The target is a TetR-like C-terminal domain-containing protein from Paracoccus.

Target sequence: MAESAMMVLNQTLIDCVAAARRDDPVAQFLAIANGYVEWAHRHPREFRIVGSMPAGNFEGNERLMRYEASIHELMIRLLQRAQASGLIARDQDLVTFVSVAHTFAYGVASKMLLGDLARWNPGSSDIEAARPTCASLSCTCCARRVRRSRD

Starting minibinder sequence: GDEEDRRLVLELLRKIRKNPGGIDLYFAVIRLWTADPSEINDEEVEYVLSPLPRIPSVSSEIIRRFAELLRRRARRR

All structures and binding outcomes here were computed, not measured.

## Variant 1: A35I

The verdict on A35I: probably a much worse binder than the start. The binder's A35, in the loop after helix 2, had hydrogen-bonded to target R22 through its backbone. With isoleucine there, no reliable complex emerged. Isoleucine has the same backbone groups, so its bulk may have disturbed the loop's fit.

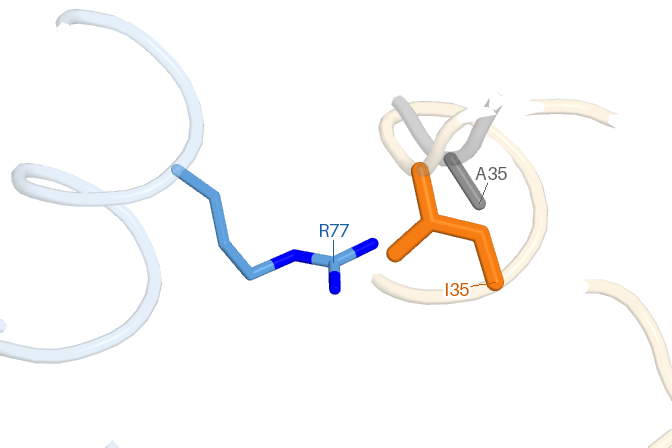
A35I overlaid on the earlier pose near target R77, with the old side chain gray, the new one orange and target residues blue. Each close-up shows one of several predicted models, with close polar atoms joined by dashes; some don't hold up in repeat predictions, and the text doesn't count them.

## Variant 2: A35R

Given A35R, the model expected greatly diminished binding. The same backbone bond to target R22 was at stake, and again the binder's placement became uncertain. Nearby target arginines could repel the new charge, but size would better explain both replacements.

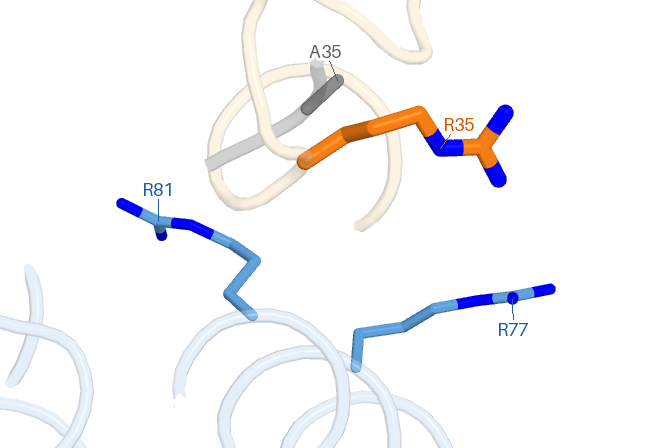
A35R with target R77 and R81.

## Variant 3: R17Y

So here's the deal with R17Y: it was predicted to bind far worse. In binder helix 1, R17 had formed a salt bridge with target D15, besides packing against target Q11 and making a backbone hydrogen bond with it. The variant had no convincing binding mode, plausibly because neutral tyrosine cannot keep that charge pair.

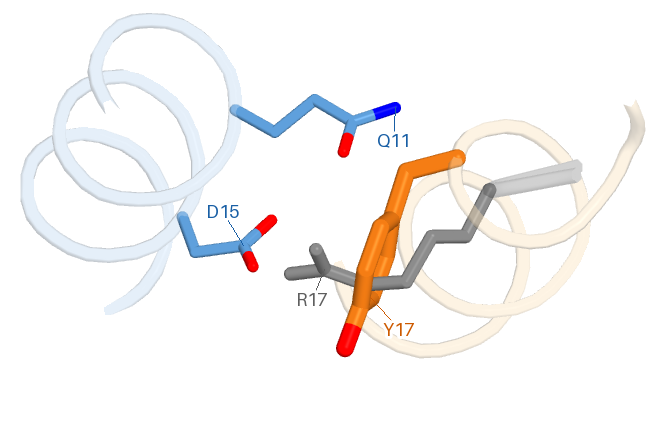
R17Y overlaid on the earlier pose, with target Q11 and D15.

## Variant 4: A35V and D36K

The binder with A35V and D36K was a much weaker predicted hit than the best design so far. It could not be placed reliably. Binder A35 had supplied the bond to target R22, while its loop neighbor D36 had no consistent partner. Either valine's bulk or lysine's charge near target arginines could have been responsible.

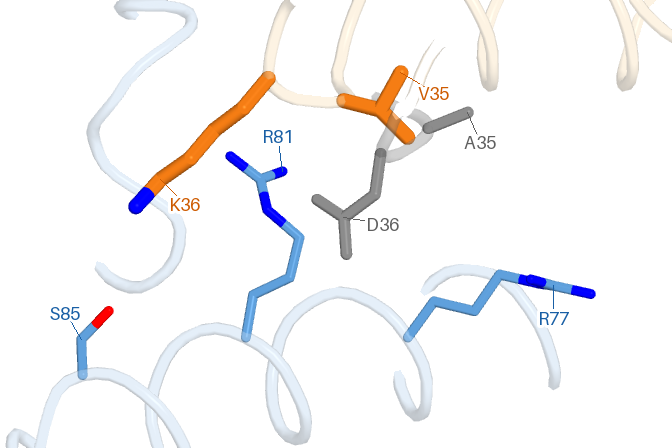
A35V and D36K with target R77, R81 and S85.

## Variant 5: F27M and W33Y

The call on F27M plus W33Y, both in helix 2: probably a worse binder. F27 had rested against target N10, I14, S70 and I71, and methionine kept only I14 and S70. Tyrosine at binder position 33 still leaned on target R22 but lost the backbone hydrogen bond. Either loss could have mattered.

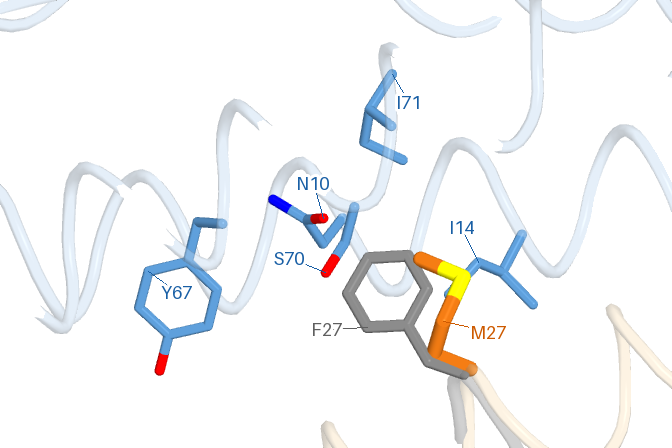
F27M with target N10, I14, Y67, S70 and I71.

## Variant 6: F27L and W33Q

Given F27L and W33Q, binding was expected to fall sharply. The binder gave up the aromatic rings that had met target I14 and R22, respectively, and no dependable complex remained. Those broad faces may matter, though the two effects could not be separated.

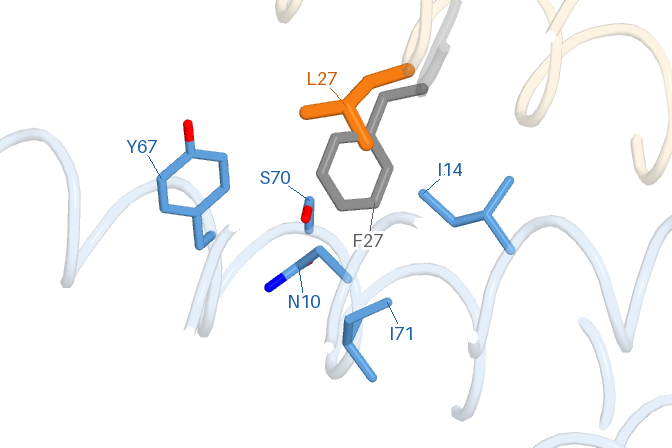
F27L with target N10, I14, Y67, S70 and I71.

## Variant 7: L13E and F27R

Here's how L13E with F27R went: modelled binding was far worse. L13 in binder helix 1 and F27 in helix 2 had both covered target I14. Burying charges against that hydrophobic side chain would be costly, which may explain why the variant found no clear placement.

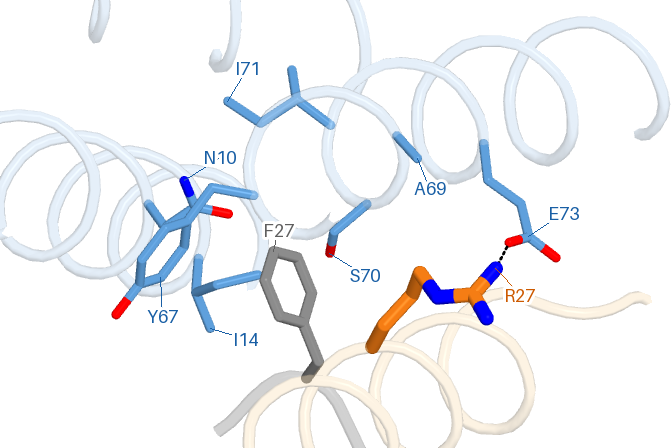
F27R with target residues including N10, I14, S70 and E73.

## Variant 8: L13K and D36A

The binder carrying L13K and D36A was a far weaker computed hit than the best design so far. Its bound geometry was unresolved. Losing leucine's contact with target I14 is the likelier cause, since binder D36 had no regular partner, but neither replacement was tested alone.

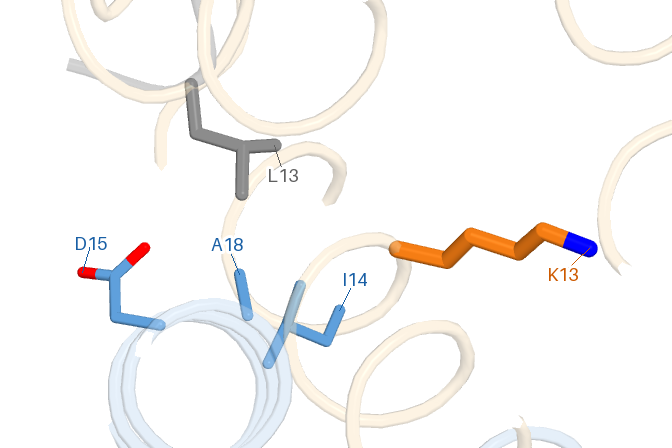
L13K overlaid on the earlier pose, with target I14, D15 and A18.

## Variant 9: L10F

The prediction for L10F: probably a much worse binder. L10 in binder helix 1 had sat against target A18 and A19, and the variant yielded no trustworthy complex. Alanines let helices approach closely, so there may have been too little room for a rigid ring.

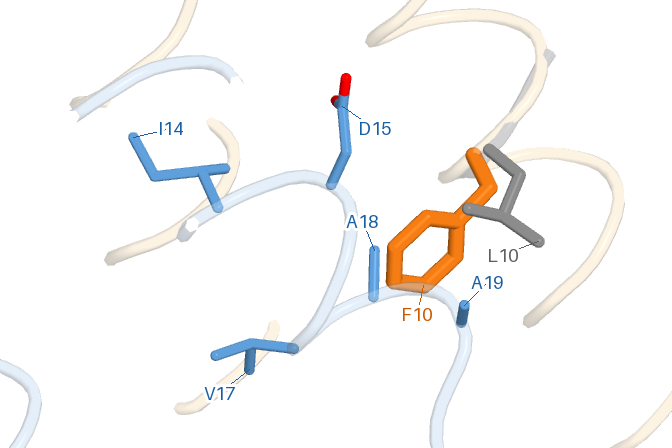
L10F overlaid on the earlier pose, with target residues including A18 and A19.

## Variant 10: R6W and Y26H

Given R6W and Y26H, the model expected much poorer binding. R6 in binder helix 1 had touched target A19 and hydrogen-bonded to its backbone. Y26 in helix 2 had lain across target Q11, I14 and D15, hydrogen-bonding to D15. With both sites changed and no reliable complex to inspect, the cause stayed open.

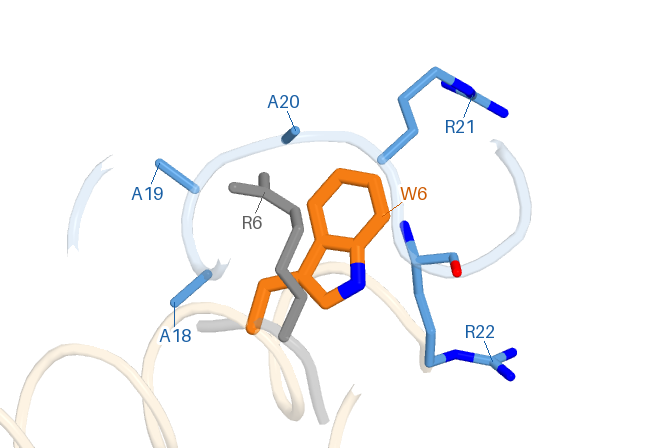
R6W with target A18 through R22.

## Variant 11: F27M and E39K

The story with F27M and E39K: predicted binding was far worse. Binder E39, a loop residue, had only grazed target R77. Methionine at position 27 had allowed a defined complex alongside W33Y, but here there was none. That casts suspicion on the charge reversal without isolating it.

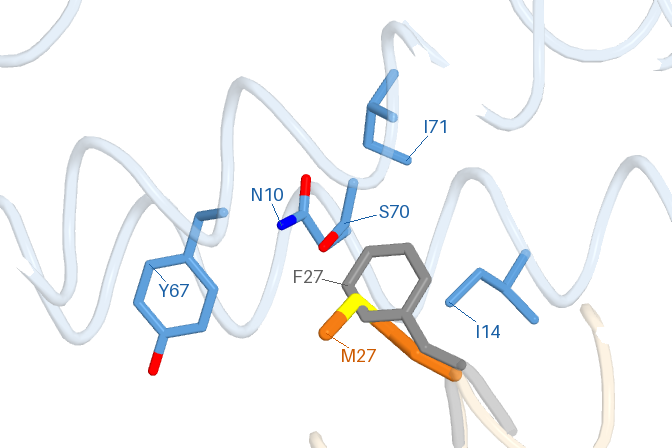
F27M overlaid on the earlier pose, with target N10, I14, Y67, S70 and I71.

## Variant 12: E39R

The binder with E39R alone was a much weaker predicted hit than the best design so far, which was still the start. Although E39 had scarcely reached target R77, replacing it left the binding mode uncertain. Charges act at a distance, so trading attraction for repulsion would fit both this result and the E39K variant.

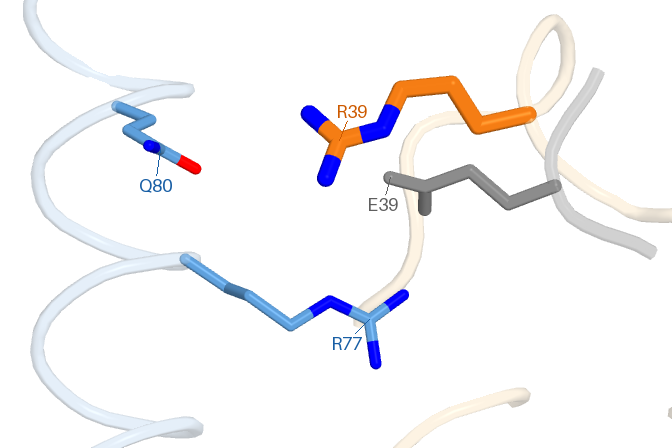
E39R with target R77 and Q80.

## Variant 13: F27Y

The prediction for F27Y: probably a better binder. Tyrosine kept the ring against target N10, I14 and S70, gave up I71, and added a hydrogen bond to N10. Elsewhere, binder R73 gained packing against target R22, while binder I23 lost touch with target N10.

This partly polar patch seems to suit a ring with a hydroxyl tip, which methionine, leucine and arginine could not offer. F27Y was carried forward.

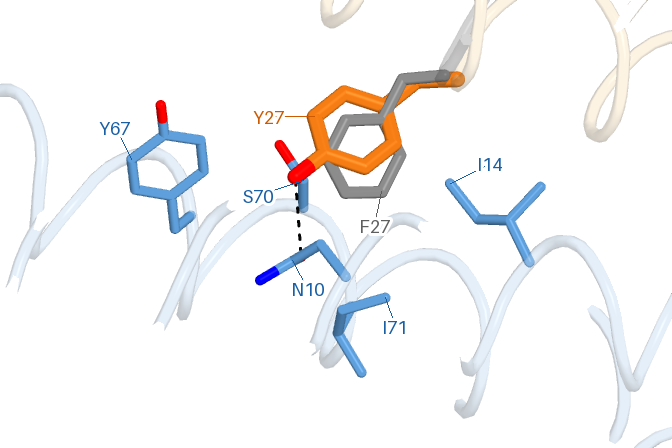
F27Y with target N10, I14, Y67, S70 and I71.

## Variant 14: R6K and D24T

Given R6K and D24T on top of F27Y, expected binding dropped steeply. In the best design so far, binder R6 had rested on target A19, and D24 in helix 2 had formed a salt bridge with target R66. The variant lacked a credible placement. Threonine cannot keep that bridge, though lysine may also have packed less well than arginine.

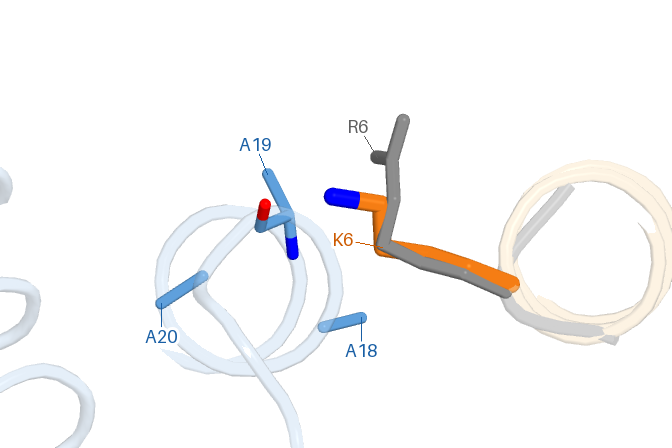
R6K overlaid on the earlier pose, with target A18, A19 and A20.

## Variant 15: Y26M and D36E

So here's the deal with Y26M plus D36E: the variant was predicted to bind better. Binder M26 stayed against target Q11 and I14 but lost tyrosine's contact and hydrogen bond with D15. Binder E36 kept the salt bridge to target R81 that D36 made in the F27Y design. Binder I23 gained packing against target N10 and Q11, while the backbone hydrogen bonds from binder R17 to target Q11 and binder A35 to target R22 disappeared.

These contacts do not readily explain the gain. Flexible methionine may have fitted better, or the longer glutamate may have reached its partner more easily. Both replacements were carried forward.

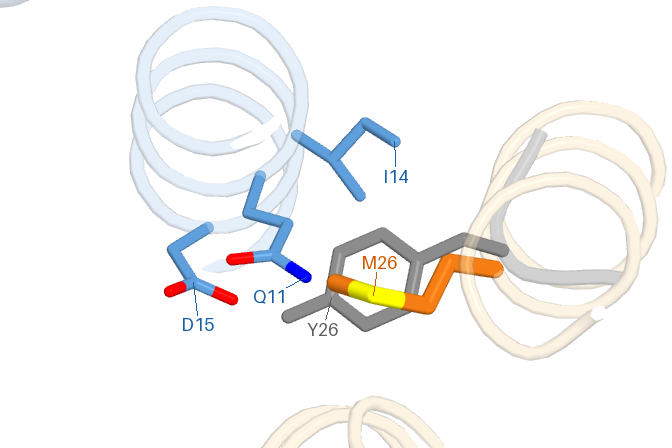
Y26M with target Q11, I14 and D15.

## Variant 16: I23L and T34V

The binder with I23L and T34V was a predicted hit comparable to the best design so far. At one end of binder helix 2, leucine kept target N10, Q11 and Y67 and added M7. At the other, valine kept the contact with target L78 and the backbone bond with R81 but, lacking a hydroxyl, lost the hydrogen bond to R77.

Binder A35 regained its backbone bond to target R22, and binder R31 lost its own to target R77. Gains and losses apparently cancelled, and neither replacement was kept.

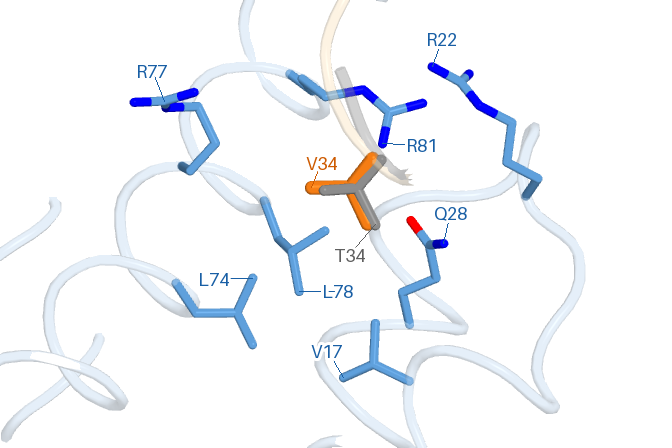
T34V with target residues including L74, R77, L78 and R81.

## The final design and what the target favors

The best design overall carried Y26M, F27Y and D36E, and was predicted to bind far better than the start.

Final sequence: GDEEDRRLVLELLRKIRKNPGGIDLMYAVIRLWTAEPSEINDEEVEYVLSPLPRIPSVSSEIIRRFAELLRRRARRR

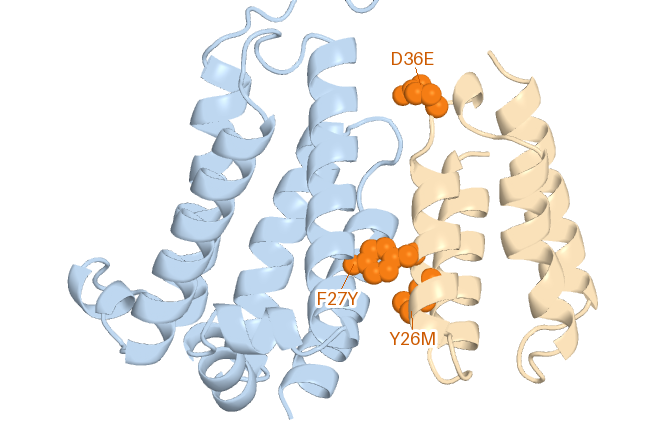
The final complex, with the target pale blue, the binder pale orange and the side chains changed from the start as orange spheres.

The predictions favor a hydrophobic center, with binder L10, L13, M26 and I30 covering the target helix around I14, V17, A18 and A19. Beside it, position 27 did best as tyrosine, which both packed against and hydrogen-bonded to target N10. Binder W33 covered target R22, while positions 23 and 34 tolerated a joint change to leucine and valine.

Around that center, the predictions favor complementary charges: binder R17 and R31 facing target D15 and E73, and binder glutamates at 36 and 39 facing target R81 and R77. They argue against enlarging A35, putting an aromatic ring at 10 or 17, or making 39 positive. Charges at 13 or 27, and replacements of R6, D24 or W33, also look risky, although that evidence came only from paired replacements.